# Fitting a minibinder to fucose mutarotase

A tyrosine sits on a helix of tetrapod fucose mutarotase, offering a binder both an aromatic face and a polar tip. Around it lie a proline, a glutamate and several aliphatic side chains.

The target: MVVLKGIPALLSPELLYALARMGHGDTIVLADTNFPTSSICKCGPEEIRADGLGIPQLLEAVLKLLPLDTYVESPAAVMELVSSDKERGLQTPVWKSYQSILLEAGCSSPLEKIERFEFYQQAKKAFAVVATGETALYGNLILKKGVLAPEALF

The starting design, a 64-residue minibinder with three helices: SAEEEFLYAFQRMLERSKRRAKRFYLEPGEPETEEDRQYVANPAEEDMRELERLYRRYLRAKAQ

Predicted starting complex, target first:
């Protein structure tokens, strides 16, 4: 396995190539094992496999290469719990991992929560969906690409 | 290997993209010229063409 400066080894050529082709405002979905990845991708997104990876580890690696959109209030979104899961008090500890990783990458925006069917509609418009081995319930994550931030400009 | 060739090309593209962004916005005291803008645009397109060529080679090698 080749180790390159600034490129996490867990990022496949397929994922790297997708990230390179994304434009400003394009989105990418990191999908848990329950997400209907193949069905959604028939609507347009490129399907990328990342079986065996969790979303937190993948997110950390992706954010080294993917600038987030600073022109929106929340460039990262998760799926809102349905009413029955809210009522039974279902916990989503993985979202805390996402918030911590996003903060480390310079994004202090809170996660947007998108209703289930609207989440699917937005996923159908994504550039790519990355199917992962994440087993956490409500683990799906949408990221919106921004522009490369010129750190020393200001 | 074909995978390594793709990965090295990706690294070169990433490094050039960082330099283009820094050069374009961070050149102190010098006005931006039209040639500076064209240089940044042209190398990016060339990088993407090379990356696509090497990616297709990687896919072919992977399928064998």
């Amino acid at each position: 396995m080749v180790v390159l400066k600034g490129i996490p080894a867990l990022l496949s050529p397929e994922l790297l190539y997708a990230l390179a082709r994304m434009g400003h405002g394009d989105t990418i979905v990191l999908a848990d094992t329950n997400f209907p990845t193949s069905s959604i991708c028939k609507c347009g997104p490129e399907e990328i496999r990342a079986d065996g990876l969790g979303i937190p580890q993948l997110l950390e690696a992706v954010l080294k290469l993917l600038p987030l959109d600073t022109y929106v209030e929340s460039p990262a979104a998760v799926m809102e719990l349905v009413s029955s899961d809210k009522e039974r008090g279902l916990q989503t500890p993985v979202w805390k991992s996402y918030q911590s990783i996003l903060l480390e990458a310079g994004c202090s925006s809170p996660l947007e929560k998108i209703e289930r069917f609207e989440f699917y509609q937005q996923a159908k418009k994504a550039f790519a969906v990355v199917a992962t081995g994440e087993t956490a319930l409500y683990g799906n994550l949408i990221l919106k690409k921004g522009v490369l931030a010129p750190e020393a400009l200001f | 290997s074909a995978e390594e060739e793709f990965l090295y090309a990706f690294q070169r593209m990433l490094e050039r993209s960082k330099r283009r962004a820094k050069r374009f916005y961070l050149e102190p005291g010098e006005p931006e010229t039209e040639e500076d803008r064209q240089y940044v645009a042209n190398p990016a397109e060339e990088d993407m063409r090379e990356l696509e060529r090497l990616y297709r080679r990687y896919l072919r090698a992977k399928a064998q």

Nothing here is tested at the bench: structures and binding effects alike come from a model. A script picks the substitutions, and each candidate is compared with the reference, the best design so far. Substitutions are always the binder's, and in every contact described, the binder's residue touches the target's.

## The face around target Tyr17

Does E4M/F6N/F10Y/Y25A improve affinity? Binder Glu4 touches target Val2; Phe6 rests on Pro13, Leu16 and Tyr17; Phe10 on Ile7, Leu16 and Leu65; and Tyr25 on Pro150 and Leu153.

Prediction: No, affinity drops sharply. No reliable binding arrangement emerges, perhaps because so much nonpolar surface is removed or made polar.

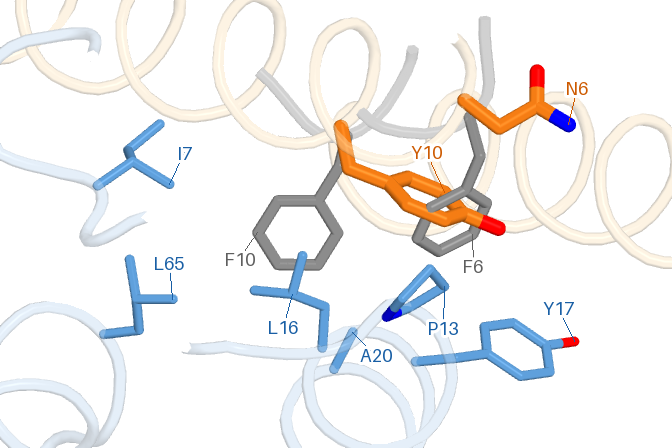
F10Y and F6N near target Ile7, Leu16 and Tyr17, with old side chains gray, new ones orange and target residues blue. Throughout, dashed lines are the polar contacts of just the one model drawn; the text follows the consensus of the predictions, so the two can differ.

What is F6M/F10L/L14A/E52Q likely to do? Alongside the two phenylalanines, binder Leu14 covers target Ile7 and Leu65, while Glu52 leans on Tyr17.

Prediction: Greatly diminish binding. The complex cannot be placed with confidence. Helix 1 stays greasy, so side-chain size and shape may matter too.

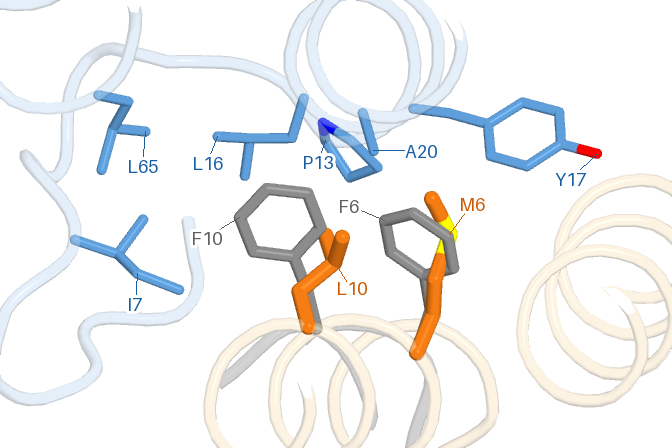
F10L and F6M near target Ile7, Pro13, Leu16 and Leu65.

Is E3W/L51Q/Y55H/Y58F an upgrade or a downgrade? Binder Glu3 touches target Pro13, Leu51 touches Tyr17, and Tyr55 spans Pro13, Glu14 and Tyr17. Tyr58 meets Pro13 and hydrogen-bonds to Glu14.

Prediction: A large downgrade, with no dependable pose. Phenylalanine lacks the hydroxyl for that bond, and the cover over Tyr17 turns more polar; either could contribute.

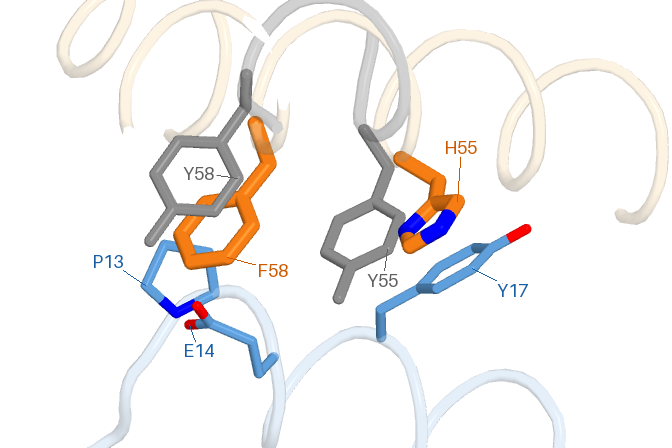
Y55H and Y58F, overlaid on the reference pose, beside target Pro13, Glu14 and Tyr17.

## Helix 1 and the target's tail

Does Y8R/K18L/K22R/L54A strengthen binding? Binder Tyr8 lies against target Val2 and Leu4, whereas Lys18, Lys22 and Leu54 have no lasting partners on the target.

Prediction: Yes, affinity improves, and this becomes the reference. Leu18 meets target Leu148 and Leu153. Arg22 lies along Leu153 and Phe154 and hydrogen-bonds to the Leu153 backbone. Tyr25 adds Leu148 and Ala149, while Arg8 and Ala54 stay clear. A firmer hold on the hydrophobic C-terminal tail plausibly outweighs the lost N-terminal contacts, though no substitution is isolated.

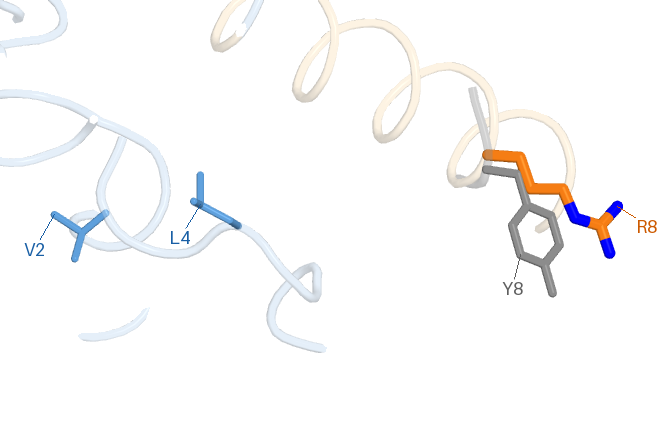
Y8R beside target Val2 and Leu4.

What might F10V/L14Y/R37F/N42I do? Binder Phe10 now also reaches target Ala20, and Leu14 grazes Leu65. Arg37 rests on His24, Tyr71 and Val147, while Asn42 skims Met22 through His24 and Lys145.

Prediction: Likely diminish binding. The binder shifts, with Phe37 moving onto the target's tail, Tyr14 meeting Leu65 and Ile42 standing free. Val10 loses Ala20 and Leu65, suggesting it is too short for this patch.

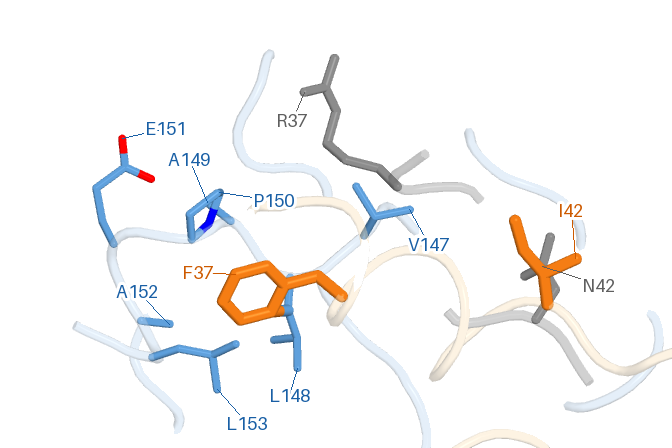
R37F and N42I near target Val147 through Leu153, with the old binder overlaid on the new pose.

Is F6Y/A21L a step up or down? Binder Phe6 sits among target Pro13, Leu16 and Tyr17, and Ala21 nestles against Leu148 and Leu153.

Prediction: A step down. Tyr6 hydrogen-bonds to the backbone at Pro13 and Tyr17 but stops packing against Tyr17. Leu21 keeps alanine's partners while binder Leu18 loses them, so the added bulk may crowd its neighbour out.

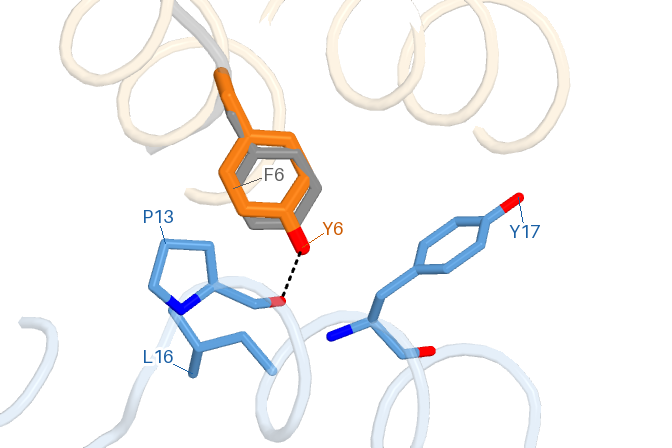
F6Y among target Pro13, Leu16 and Tyr17.

Does L18P/Y58A raise affinity? Binder Leu18 holds target Leu148 and Leu153, and Tyr58 engages Pro13 and Glu14.

Prediction: No, affinity falls steeply. The pose moves, Pro18 only brushes Leu153, and Ala58 reaches nothing. Binder Arg22 and Tyr25 lose their hydrogen bonds to the tail's backbone. Proline lacks the amide hydrogen a helix needs and may distort this stretch.

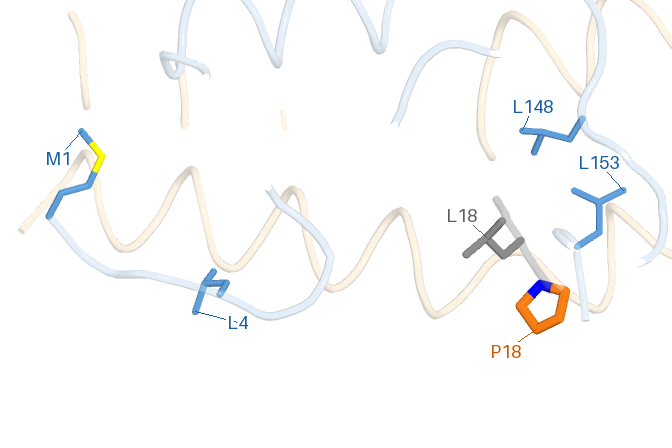
L18P near target Leu4, Leu148 and Leu153.

What should we expect from F10L/L18E? Binder Phe10 spans target Ile7, Leu16, Ala20 and Leu65, while Leu18 sits on the tail's leucines.

Prediction: Weaker binding. In a shifted pose, Leu10 trades Ala20 and Leu65 for Phe154. Glu18 finds no partner, and binder Ala21 leaves the tail too. A carboxylate probably suits that oily surface poorly.

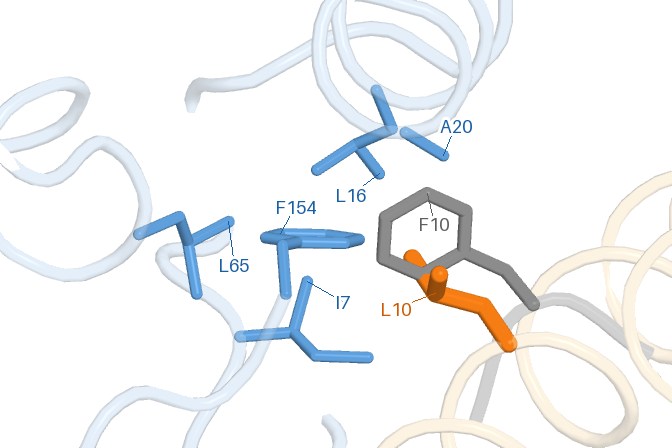
F10L amid target Ile7, Leu16, Ala20, Leu65 and Phe154.

## Target His24 and the surfaces on either side

Is A41E/L51F/E52Y/K62L an upgrade? Binder Ala41 touches target His24 and Val147, and its backbone hydrogen-bonds to Lys145. Leu51 and Glu52 flank Tyr17, and Lys62 forms a salt bridge with Glu14.

Prediction: A severe downgrade, without a trustworthy pose. Leucine cannot pair with Glu14's charge, and two new rings may crowd Tyr17, but the causes cannot be separated.

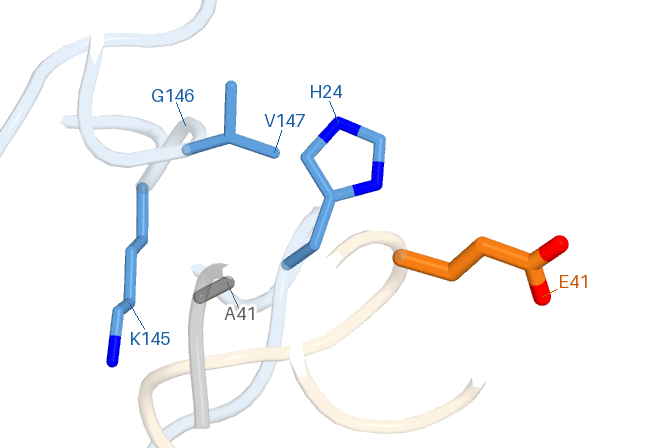
A41E, overlaid on the reference pose, near target His24, Lys145 and Val147.

Does L18W/A21Q/Y25Q/E34R improve affinity? Binder Leu18, Ala21 and Tyr25 all lie on the target's tail, with Tyr25 hydrogen-bonded to the Leu148 backbone. Glu34 hydrogen-bonds to His24.

Prediction: No, affinity is about steady, and the reference stays. The binder repositions: Gln21 touches target Leu148 and Ala152, while Trp18, Gln25 and Arg34 disengage. New contacts with target Val2, Ala20 and Leu65 might compensate, but the contacts do not really explain the tie.

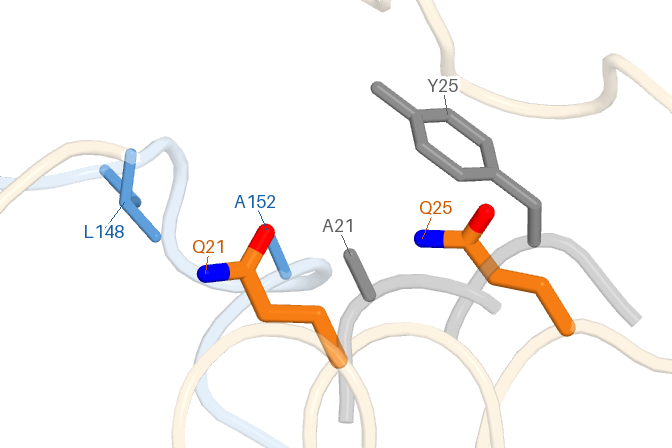
Y25Q and A21Q near target Leu148 and Ala152, with the old binder overlaid on the new pose.

What is L7H/Q38K/N42D/P43F likely to do? Binder Gln38 lies against target His24 and hydrogen-bonds to its backbone. The others make glancing contact: Leu7 with Ile7 and Leu16, Asn42 with the His24 loop and Lys145, and Pro43 with Ala20.

Prediction: Likely reduce binding. Phe43 settles on Ala20, His7 and Asp42 remain marginal, and Lys38 lets go of His24. That loss and looser tail packing may explain the decline.

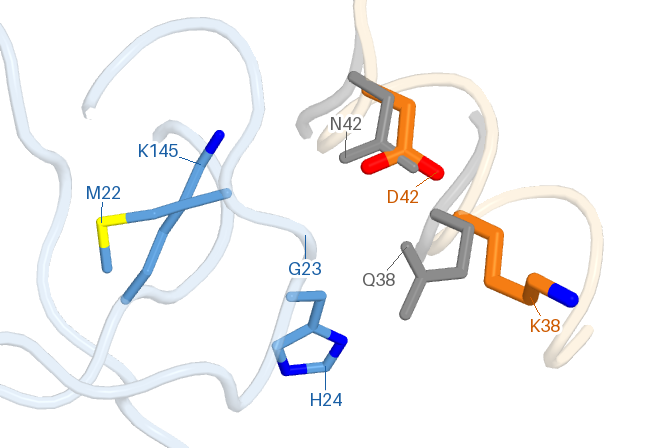
N42D and Q38K beside target Met22, Gly23, His24 and Lys145.

Is F6W/Q38K better or worse for binding? Binder Phe6 occupies the spot between target Pro13, Leu16 and Tyr17, and Gln38 holds His24.

Prediction: Much worse. Trp6 keeps phenylalanine's partners, but Lys38 again disengages and binder Tyr25 loses target Leu148. The larger ring may nudge helix 1, though its effect is entangled with the lysine's.

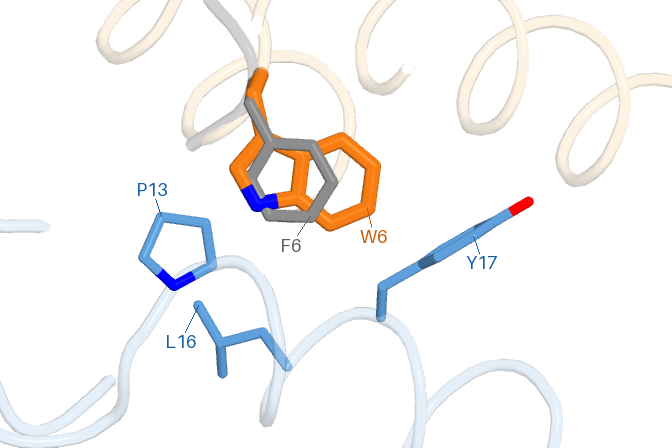
F6W against target Pro13, Leu16 and Tyr17.

## Along helix 1 and across to helix 3

Does F6E/Y25I tighten binding? Binder Phe6 sits by target Tyr17 at one end of helix 1. Toward the other, Tyr25 covers Leu148, Ala149, Pro150 and Leu153.

Prediction: No, affinity plunges, and no convincing complex forms. Since an earlier candidate gives up Tyr25 and holds level, the charge entering position 6's nonpolar site is the stronger suspect.

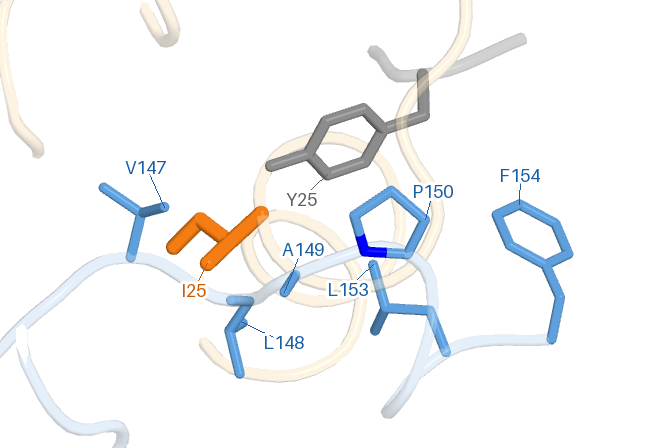
Y25I, overlaid on the reference pose, by target Leu148, Pro150 and Leu153.

How is F6Y/Q38R/V40M/Y55V likely to fare? Besides the Phe6 and Gln38 contacts, binder Val40 touches target Val147 and pairs backbone to backbone with Leu148. Tyr55 covers Glu14 and Tyr17.

Prediction: Far weaker binding, with the pose left uncertain. Disturbing target Tyr17's surroundings and helix 2's contacts together is probably too much.

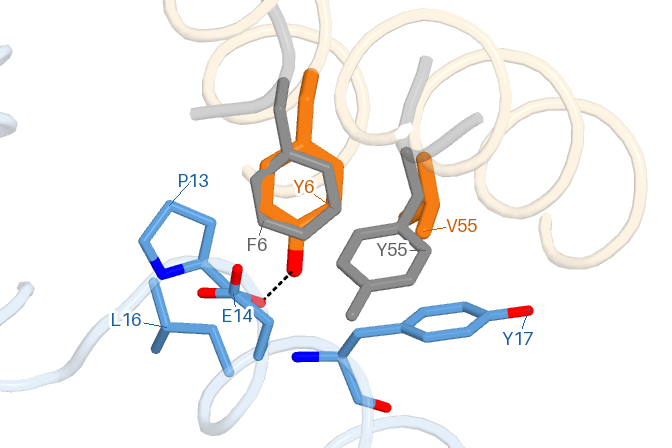
F6Y and Y55V around target Pro13, Glu14, Leu16 and Tyr17.

Is P28N/M48L an upgrade or a downgrade? Binder Pro28 stays off the target, and Met48 lies across target Ala20 and Arg21.

Prediction: An upgrade, and the new reference. Leu48 keeps only Ala20, which binder Met13 now also touches. Tyr25 trades packing on Leu148 and Ala149 for Phe154, and Asn28 makes no steady contact. Leucine is less flexible than methionine, and removing proline may relax the end of helix 1, but the contacts leave the cause open.

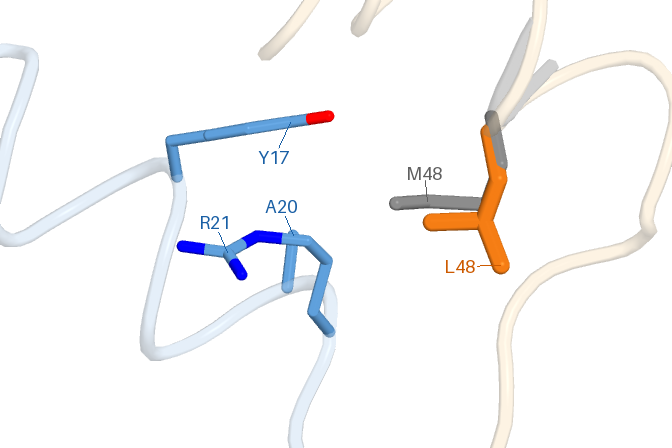
M48L near target Tyr17, Ala20 and Arg21.

Does E3Q/Y25N/L51I/Y58W improve affinity? Binder Glu3 touches target Pro13 and Leu51 touches Tyr17. Tyr25 lies on Pro150, Leu153 and Phe154, while Tyr58 meets Pro13 and hydrogen-bonds to Glu14.

Prediction: No, affinity drops. Gln3 and Ile51 preserve their contacts, but Asn25 hardly reaches Pro150 and Trp58 retains only Pro13. Losing Glu14 while the tail loosens may account for it.

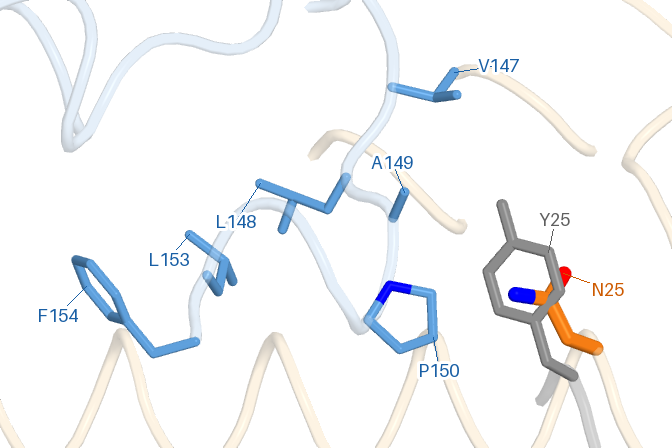
Y25N beside target Leu148, Pro150, Leu153 and Phe154.

## Contacts around target Val147 and Leu148

What is F6N/A21Y/E34P/L51T likely to do? Binder Phe6 and Leu51 border target Tyr17, Ala21 fits against Leu148 and Leu153, and Glu34 hydrogen-bonds to His24.

Prediction: Diminish binding greatly. No pose is credible. Smaller, polar side chains around Tyr17 and a proline in helix 2 are both plausible culprits.

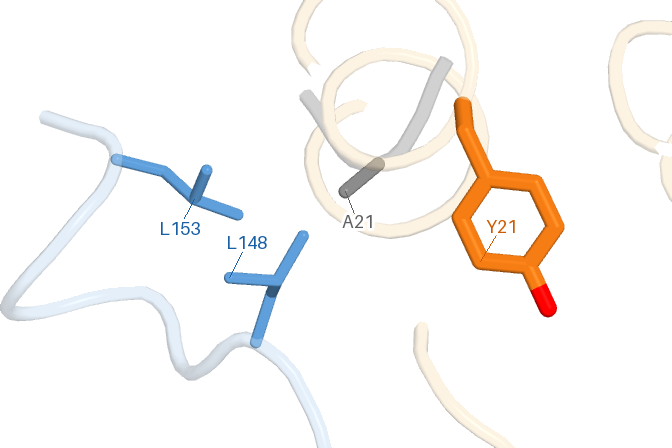
A21Y, overlaid on the reference pose, against target Leu148 and Leu153.

Is F6D/A21S/L26Y/A41V a gain or a loss? Binder Phe6 and Ala21 make the contacts just described, Leu26 touches target Phe154, and Ala41 meets His24, Lys145 and Val147.

Prediction: A heavy loss. Asp6 and Ser21 detach, Tyr26 merely skims the tail, and Val41 exchanges His24 for Pro67. In the shifted pose, binder Phe10 abandons Ile7 and Leu65 for Pro13 and Tyr17, apparently filling Phe6's vacancy.

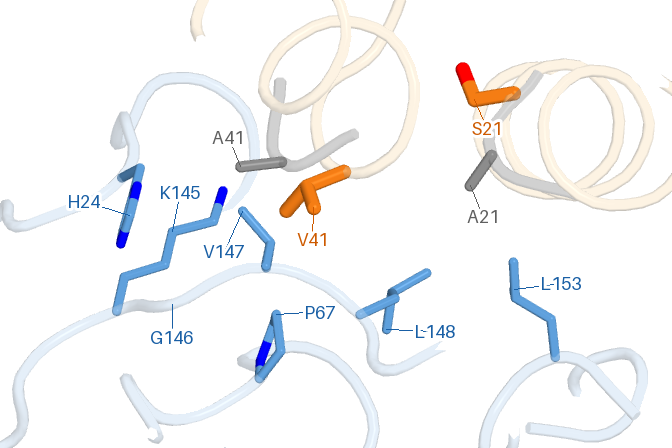
A41V and A21S near target His24, Pro67, Lys145, Val147 and Leu153.

Does F10M/M13G/R37W/A41E raise affinity? Binder Phe10 covers target Ile7, Leu16 and Leu65, and Met13 touches Ala20. Arg37 and Ala41 share His24 and Val147, with Arg37 also reaching Tyr71.

Prediction: No, affinity declines. Met10 swaps Leu65 for Ala20, Gly13 touches nothing, and Trp37 keeps only Val147. Glu41 hydrogen-bonds to His24 as binder Glu34 stops doing so. Thinner packing and a helix-loosening glycine are likely costs.

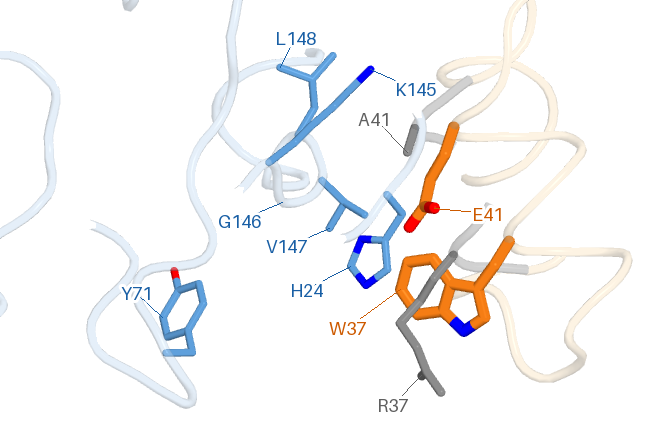
A41E and R37W beside target His24, Tyr71 and Val147.

## What the target asks of a binder

The best design carries Y8R/K18L/K22R/L54A and P28N/M48L. It is predicted to bind far better than the start, with a confidently modelled interface.

Its sequence: SAEEEFLRAFQRMLERSLRRARRFYLENGEPETEEDRQYVANPAEEDLRELERAYRRYLRAKAQ

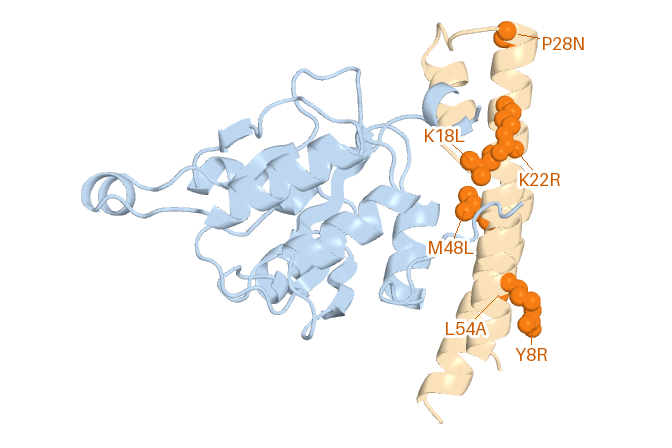
The final complex, with the target pale blue, the binder pale orange and side chains that differ from the start as orange spheres.

The predictions favor phenylalanine at binder positions 6 and 10, over target Ile7, Pro13, Leu16, Tyr17 and Leu65. Every candidate replacing either does worse, though always with other substitutions alongside.

On helix 3, they favor nonpolar Leu48 on target Ala20, Leu51 and Tyr55 around Tyr17, and Tyr58 and Lys62 as hydrogen-bond and charge partners for Glu14. On helix 2, binder Gln38 and Arg37 appear suited to target His24, while compact Val40 and Ala41 let the backbone bond to Leu148 and Lys145.

For the target's tail, the favored set is binder Leu18, a small Ala21, and Arg22 and Tyr25, which combine packing with hydrogen bonds to the target's backbone. One level result suggests this region allows alternatives.

The predictions argue against charged or small polar residues at binder position 6, shorter side chains at 10, proline or glutamate at 18, and stripping target Glu14 of its partners.